The binder covered a surface of eukaryotic translation initiation factor 3 subunit I, from Stramenopiles, that was built mostly of loops, with a few strand residues among them.

Target sequence: MRPYLLQGHERPITVIKYNYDGDLLFSASKDQIPCIWRVENGERLGTFHGHKGTVWDLDCDRFSKQLLTASADATVKLWNIQSGDLQHTFTHRGPVRGVAWSEDNKKFATISDPFVEHNAKITIFDTAELDGESDEDDLEPLLEIDVPKENSRRVQMTNISWTALNEHLLIAFDNGIVRLYNPTTGTIEEEIRVHDKKINRLQLNQSKSLFITSSADFTSKLYDTANLKHLKTYTTDRPVNDAVISETKDHILLGGGQEAMSVTTTSGKVGKFETRFFELVYETEFGSVKGHFGPINALAINPNGRNYASGAEDGYVRLHFFDKSYLDMKDPVPEAAEGTEELSTDDDDEDNQGNE

Starting binder, an 86-residue miniprotein: MSEREEEEEEELFKELLEIIAQPPDKEGEEFFVERVLKVLKKSKLSEDDWEDIKRVVLDNFSDDPEINEEMEEEFEEVLEEEFGED

Folding the sequences together gives this model.
Amino acid sequence: MRPYLLQGHERPITVIKYNYDGDLLFSASKDQIPCIWRVENGERLGTFHGHKGTVWDLDCDRFSKQLLTASADATVKLWNIQSGDLQHTFTHRGPVRGVAWSEDNKKFATISDPFVEHNAKITIFDTAELDGESDEDDLEPLLEIDVPKENSRRVQMTNISWTALNEHLLIAFDNGIVRLYNPTTGTIEEEIRVHDKKINRLQLNQSKSLFITSSADFTSKLYDTANLKHLKTYTTDRPVNDAVISETKDHILLGGGQEAMSVTTTSGKVGKFETRFFELVYETEFGSVKGHFGPINALAINPNGRNYASGAEDGYVRLHFFDKSYLDMKDPVPEAAEGTEELSTDDDDEDNQGNE
Amino acid sequence: MSEREEEEEEELFKELLEIIAQPPDKEGEEFFVERVLKVLKKSKLSEDDWEDIKRVVLDNFSDDPEINEEMEEEFEEVLEEEFGED
Repeated sequence: MRPYLLQGHERPITVIKYNYDGDLLFSASKDQIPCIWRVENGERLGTFHGHKGTVWDLDCDRFSKQLLTASADATVKLWNIQSGDLQHTFTHRGPVRGVAWSEDNKKFATISDPFVEHNAKITIFDTAELDGESDEDDLEPLLEIDVPKENSRRVQMTNISWTALNEHLLIAFDNGIVRLYNPTTGTIEEEIRVHDKKINRLQLNQSKSLFITSSADFTSKLYDTANLKHLKTYTTDRPVNDAVISETKDHILLGGGQEAMSVTTTSGKVGKFETRFFELVYETEFGSVKGHFGPINALAINPNGRNYASGAEDGYVRLHFFDKSYLDMKDPVPEAAEGTEELSTDDDDEDNQGNE
Repeated sequence: MSEREEEEEEELFKELLEIIAQPPDKEGEEFFVERVLKVLKKSKLSEDDWEDIKRVVLDNFSDDPEINEEMEEEFEEVLEEEFGED
């Protein structure tokens, strides 16, 4: 089975997400223009024009009617998915790093960077006030939470999610900390040290029972969301930029940056940018998929387990469909990992001269 | 704070944001940091603010790590000149 190479972005990919049903894929990039793709065949369905900076994050609502995007242009934008029309712009006091719908889609929360005399902030907006509103950008947030310096340093939030039943905001930080905030009072209810270095991304599984972190410390860590108990650690030989939990297999997919030492080796360039497959329970790598020409920045796995997508510094999104041998796997098959065989999604791409 | 000072701060915010949020083409990369630094030198922003802006610039600006490293060194040099000890 061949991957679809999704062309449309001209700069590094920053985020990739499926919608809830797994029939749509969204991507964003430093090129400022988010794209929507049909998963079935990789067709680009549209683009969302309006941002004037890198789009760092996006989130599709539960029924795929509205899209939120967060940008370095200090705005969050709300879009009608079917038409591509911009519905509202939410102005912030700094670059917006993350955005997340509440589970019922009645609210959303954002995280913004410290910028020009303002600290990092968490902001919550009520979308119910948008019905019949003009396109004016002066809506007041329900809650603003200032996130001040830690140990004389301003901290940067790197990821925001709502926990199940909208009980908390789950936030990852560039100093390796994860926090639970009360979304009504704005108070910190729990804090744990997960990594000693930056958390690049945090992703929940669909039920929100588990989350996985990805860190510059070369690891991804799996946690129980309800009690913040550390469950598993997946160790690699390079910084991890993203990781996802399969909904249909006991598998973790992760991807990341290039080893510093690989710059000096002749063999280090080819295949260094793979999606790596780990056993969730045993914490062992059993396979990989190659094809990118730069570090992987973003990963997503379809809730239905039939495909996944990766996005990299090369500006490409690759949509990979699993073959029958993977889909029929009941327990991880050691020969798939032993073979070091690429999961059979990339065999024909090497004939493309794709340079220049 | 006077109304005039608030307007000047808002104009500074908008100017910096506009420069930083839109990455230049390859020919513009060399002058990009100079534009940012020129605006910063006119400002009364703190060293902490300069560090925040440096982070945003490096995150958004270049796809080439070697160029980003050169830009980071240029920022650090000017920071030492503006805020360093004698």

The binder's first and third helices initially lay over a nonpolar patch formed by the target's Ala74, Pro95, Pro114, Phe115 and Val116. Around it, binder aspartates formed salt bridges with the target's Arg11, Arg97, Lys149 and Arg154. All structures and outcomes were computed rather than measured, by comparing predicted complexes.

The first step gave the binder methionine in place of Gln22 and serine in place of Leu45, and made the predicted interaction weaker. Gln22 had only grazed the target's Gln32 and Lys52, while Leu45 had rested against its Glu117. Neither replacement held a steady contact, and binder Phe13 lost its packing on target Val116. Serine may have been too small to cover this edge, although the two changes were not separated.

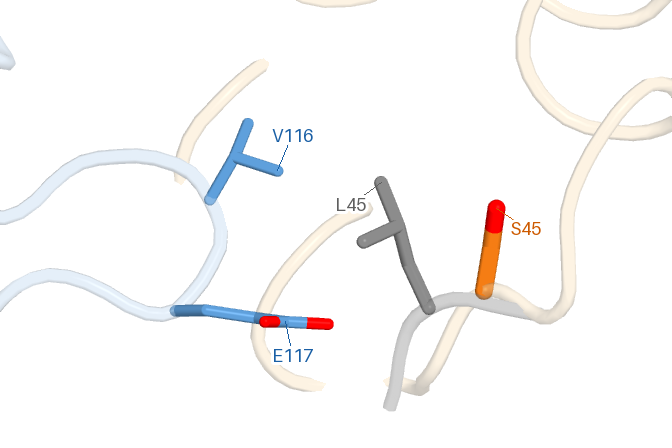
Serine in place of Leu45 near target Val116 and Glu117, with the old side chain gray, the new one orange and target residues blue. The close-ups each come from a single predicted structure, whose polar contacts are dashed; the description keeps to bonds found in a majority of the models.

Alanine in place of Leu16, with glutamate in place of Asp63, made for a worse binder in the prediction. Leu16, in the first helix, had brushed the target's Phe115 and Val116, which alanine no longer reached. The loop residue Glu63 still lay against target Pro12 but lacked the aspartate's salt bridge to Arg11. Keeping the charge had not been enough to keep the ion pair.

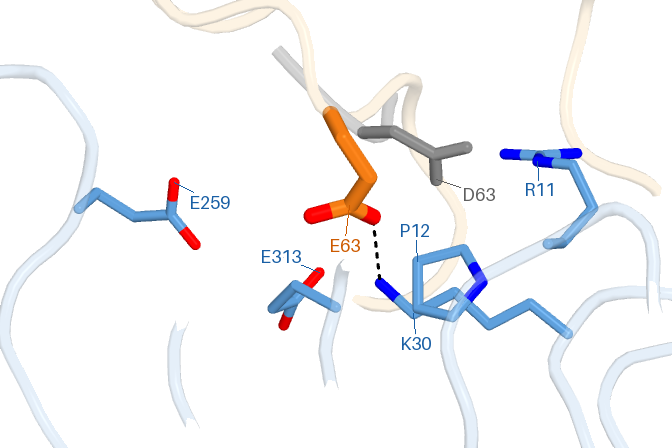
Glutamate in place of Asp63, with target Arg11, Pro12 and Glu313.

A variant with leucine in place of Phe13, lysine in place of Ile20, phenylalanine in place of Leu45 and alanine in place of Val56 was predicted to bind more weakly than the starting design. Leu13 kept the target's Phe115 and Val116 but lost Arg93, and Lys20 gave up the isoleucine's packing on Phe115. Phe45 moved to target Val116, and Ala56 from Pro95 to Phe115. The whole binder shifted, so no single cause could be identified, though a charged side chain would be a poor cover for an aromatic ring.

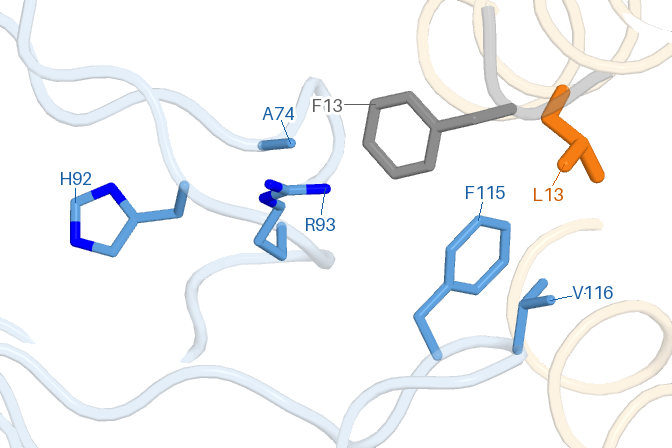
Leucine in place of Phe13, with target Arg93, Phe115 and Val116.

Relative to the starting design, glutamate in place of both Leu16 and Ala21 made the computed interaction far weaker. No reliable binding arrangement emerged, leaving only the old contacts to reason from. Ala21 had sat against the target's Asp73, and Leu16 beside its Phe115 and Val116. The changes plausibly brought one carboxylate against a like charge and another against a nonpolar surface.

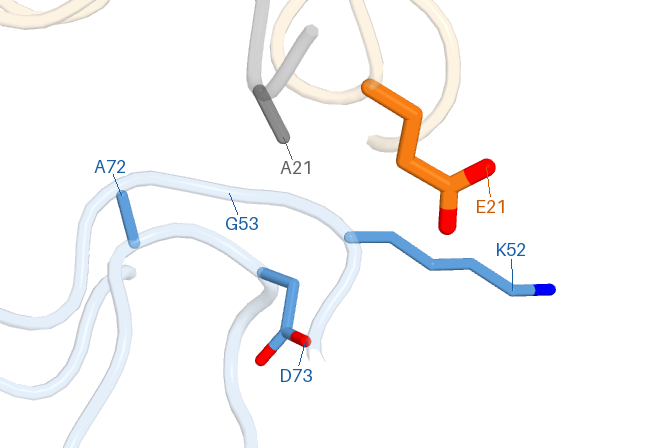
Glutamate in place of Ala21, with target Ala72 and Asp73.

Lysine in place of Leu17, glutamate in place of Gln22, asparagine in place of Asp52 and leucine in place of Ser62 made for a far worse predicted binder. Leu17 had packed on the target's Asp73, Ala74 and Phe115, whereas lysine merely skimmed Thr91 in a shifted complex. Asn52 formed hydrogen bonds to the backbone of target Pro114 and Val116 and to Arg154, but the salt bridge to that arginine was gone. Glu22 and Leu62 touched little or nothing.

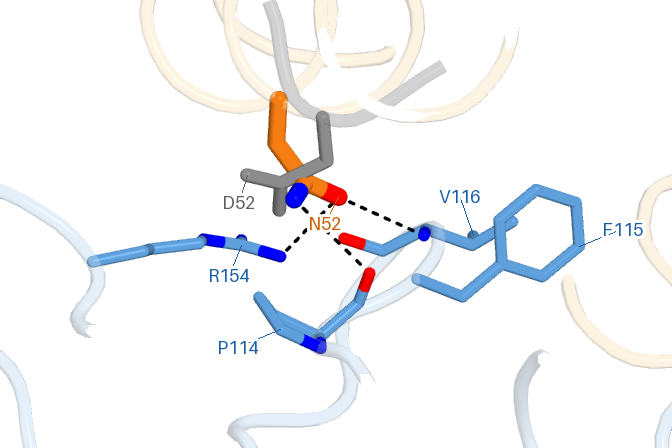
Asparagine in place of Asp52, with target Pro114, Val116 and Arg154.

The variant with lysine in place of Leu17 and valine in place of Asp63 was modelled as a weaker binder than the starting design. Lys17 retained the target's Ala74 but not Asp73 or Phe115, and the uncharged Val63 could not pair with target Arg11. Both variants carrying Lys17 had lost its position's contact with Phe115, suggesting that this site suited a hydrophobic side chain, though lysine was never tried alone.

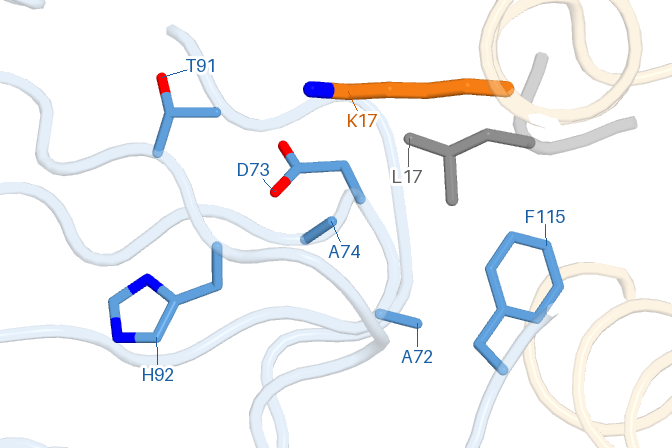
Lysine in place of Leu17, with target Asp73, Ala74 and Phe115.

Tyrosine in place of Phe13, together with lysine in place of Glu47, made the predicted interaction stronger. Position 47, in the third helix, had no steady contact either way, and Tyr13 kept only Val116 of the phenylalanine's target partners. The gains lay farther along the first helix, where binder Leu17 reached target Pro95, and binder Ala21 packed on Ala72 and made a backbone-to-backbone hydrogen bond with Thr54. A reseating of the helix may have outweighed the loss of Asp63's salt bridge. This variant became the best design so far.

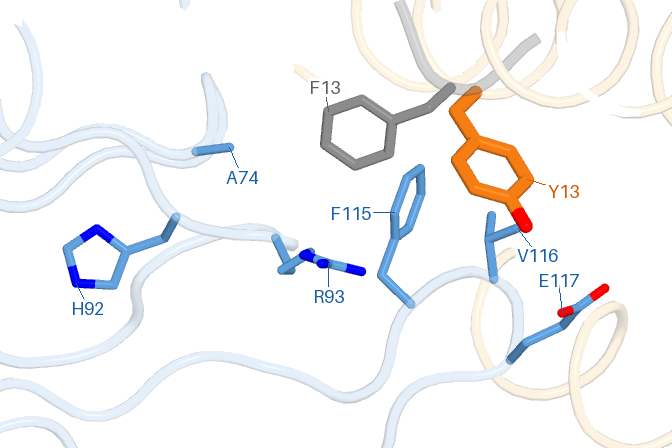
Tyrosine in place of Phe13, with target Arg93, Phe115 and Val116.

On that background, glutamate in place of Gln22 and valine in place of Glu66 made for a worse binder by computation. Gln22 had by now formed hydrogen bonds to the target's Gln32 and the backbone of Lys52. Glutamate, which lacks the amide's hydrogen-bond donor, barely met Lys52, and the new contacts of binder Leu17 and Ala21 disappeared. Position 66, in the fourth helix, stayed clear of the target. Salt bridges gained elsewhere apparently did not compensate.

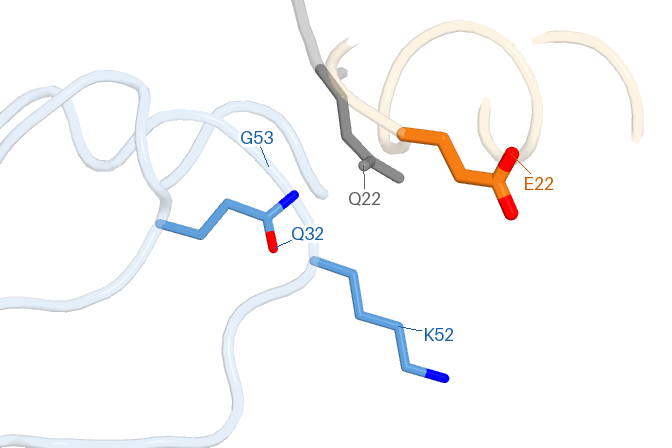
Glutamate in place of Gln22, with target Gln32 and Lys52.

The variant with isoleucine in place of Val56 and glutamine in place of Asn60 was predicted to bind more strongly than the best design so far. Both positions lay in the third helix. The larger Ile56 kept the target's Pro95 and also reached Phe115. Gln60 left target Trp56, but preserved the hydrogen bond to Thr54 and added a backbone hydrogen bond with Lys30. Either extra methylene could have improved the fit, and both changes were carried forward.

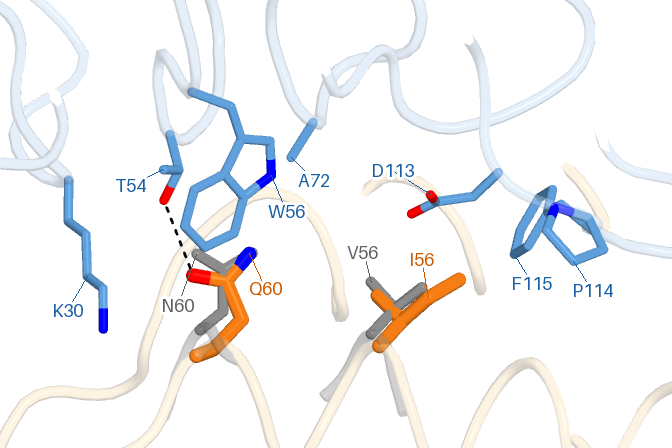
Glutamine in place of Asn60 and isoleucine in place of Val56, with target Lys30, Thr54, Trp56 and Phe115.

Valine in place of Gln22, leucine in place of Ile56, lysine in place of Glu70 and glutamate in place of Val78 together strengthened the modelled interaction. Val22 gave up a hydrogen bond to the target's Gln32, and Leu56 stayed on Pro95 while exchanging Phe115 for Asp113. Positions 70 and 78, in the fourth helix, made no steady contact. Binder Leu17 and Ala21 regained packing on target Pro95 and Ala72, which the previous step had cost, but other contacts were lost and the benefit had no clear source. All four changes were kept.

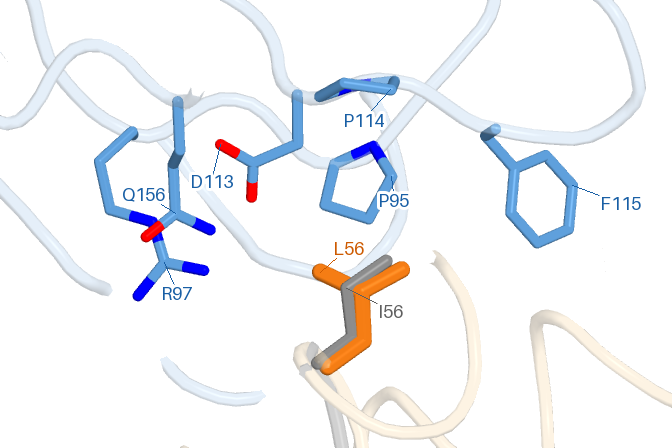
Leucine in place of Ile56, with target Pro95, Asp113 and Phe115.

Alanine in place of Pro23 and proline in place of Lys26, both in the loop after the first helix, made for a better predicted binder. Ala23 still packed on the target's Lys30, without the proline's backbone hydrogen bond to Arg11, and Pro26 just reached that arginine. Binder Ala21 returned to target Asp73, and binder Asp63 no longer sat close to the like charge of Glu313. Because proline restricts the backbone, moving it may have reshaped the loop favorably. The pair was retained.

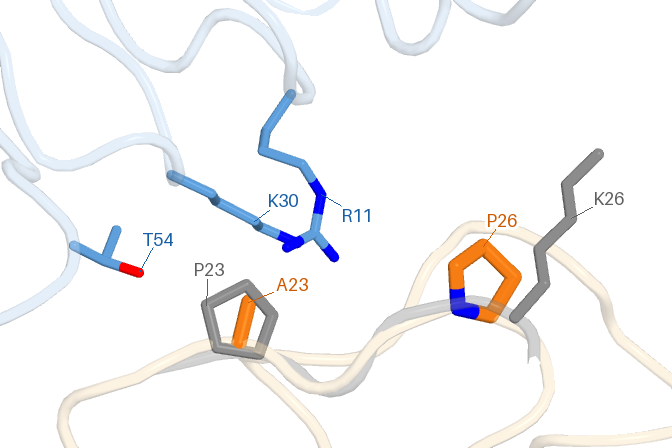
Alanine in place of Pro23 and proline in place of Lys26, with target Arg11 and Lys30.

A variant with phenylalanine in place of Tyr13, glutamine in place of Val22, valine in place of Leu56 and asparagine in place of Gln60 was computed to bind far more weakly than the best design so far. These changes restored four starting residues. Phe13 regained the target's Arg93 and Phe115, Val56 exchanged Asp113 for Phe115, and Gln22 remained peripheral. However, Asn60 lacked the backbone bond to target Lys30, binder Leu16 left Phe115, and binder Ala23 and Pro24 lost their hold on Lys30 and Arg11. The four replaced residues evidently mattered as a group, perhaps by positioning their neighbors.

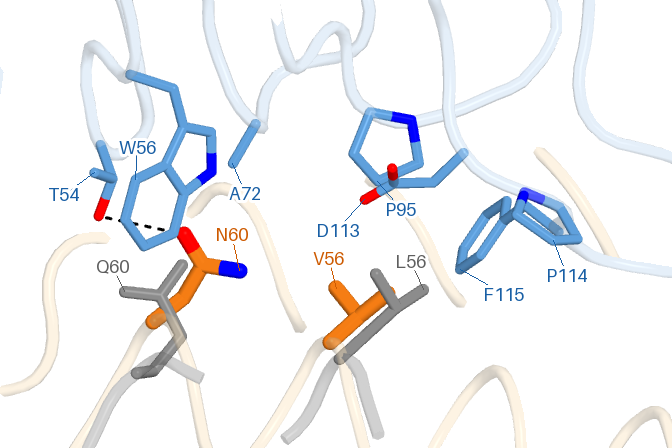
Asparagine in place of Gln60 and valine in place of Leu56, with target Thr54, Trp56, Pro95 and Phe115.

Relative to the best design so far, glutamate in place of Lys38 and isoleucine in place of Leu56 left the predicted interaction about the same. Position 38, in the second helix, had no steady contact with either charge, and Ile56 packed on the target's Pro95 and Asp113 just as leucine had. The site seemed to accept either isomer, which suggested that the earlier gain accompanying Leu56 had come from the other changes made with it. Neither change was adopted.

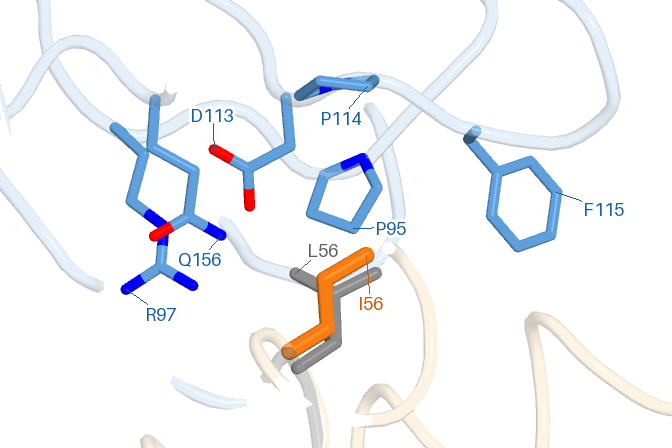
Isoleucine in place of Leu56, with target Pro95 and Asp113.

Arginine in place of Pro24, with alanine in place of Ser62, made for a worse binder in the model. Pro24 had made a backbone hydrogen bond to the target's Arg11, which Arg24 only grazed, and Ala62 lost the serine's slight contact with target Glu313. Binder Val22 took up a bond to Arg11, but binder Ile20 left Phe115, and Ala23 and Asp59 both left Lys30. A more flexible loop carrying positive charge toward a basic surface was a likely explanation.

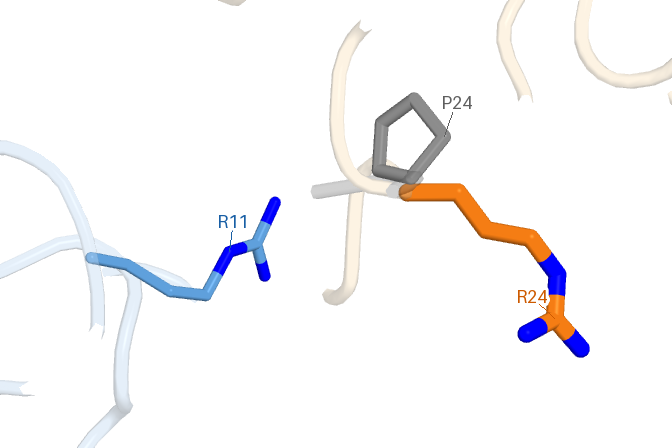
Arginine in place of Pro24, with target Arg11.

The best design overall therefore carried Tyr13, Val22, Ala23, Pro26, Lys47, Leu56, Gln60, Lys70 and Glu78. It was predicted to bind far better than the starting design, with a confidently modelled interface.

Final binder: MSEREEEEEEELYKELLEIIAVAPDPEGEEFFVERVLKVLKKSKLSKDDWEDIKRLVLDQFSDDPEINEKMEEEFEEELEEEFGED

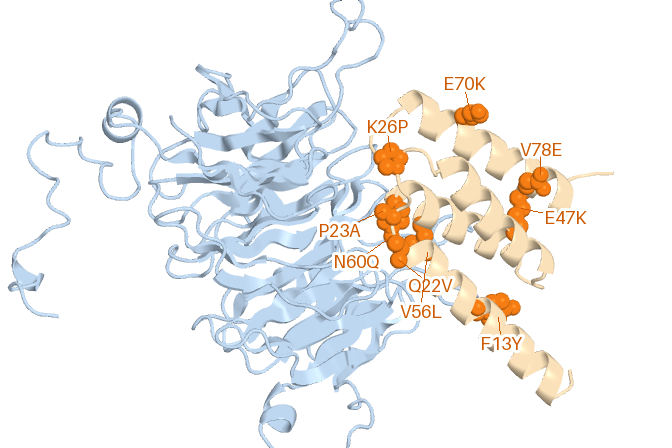
The final complex, with the target pale blue, the binder pale orange and side chains differing from the start as orange spheres.

The predictions favored hydrophobic cover for the target's Ala74, Pro95, Phe115 and Val116, supplied by binder Tyr13, Leu16, Leu17, Ile20, Leu45 and Ile53, with leucine or isoleucine at position 56. They favored a small residue at binder position 21, close against target Thr54, Ala72 and Asp73, and glutamine at position 60, bonded to Thr54 and Lys30. At the rim, binder aspartates 25, 48, 49, 52 and 59 met the target's Arg11, Lys149, Arg154 and Arg97, and a loop containing Pro24 and Pro26 lay beside Arg11. Judging from changes that were always made in combination, the features to avoid were charges at binder positions 16, 17, 20 and 21, glutamate at 22, and arginine facing the target's Arg11.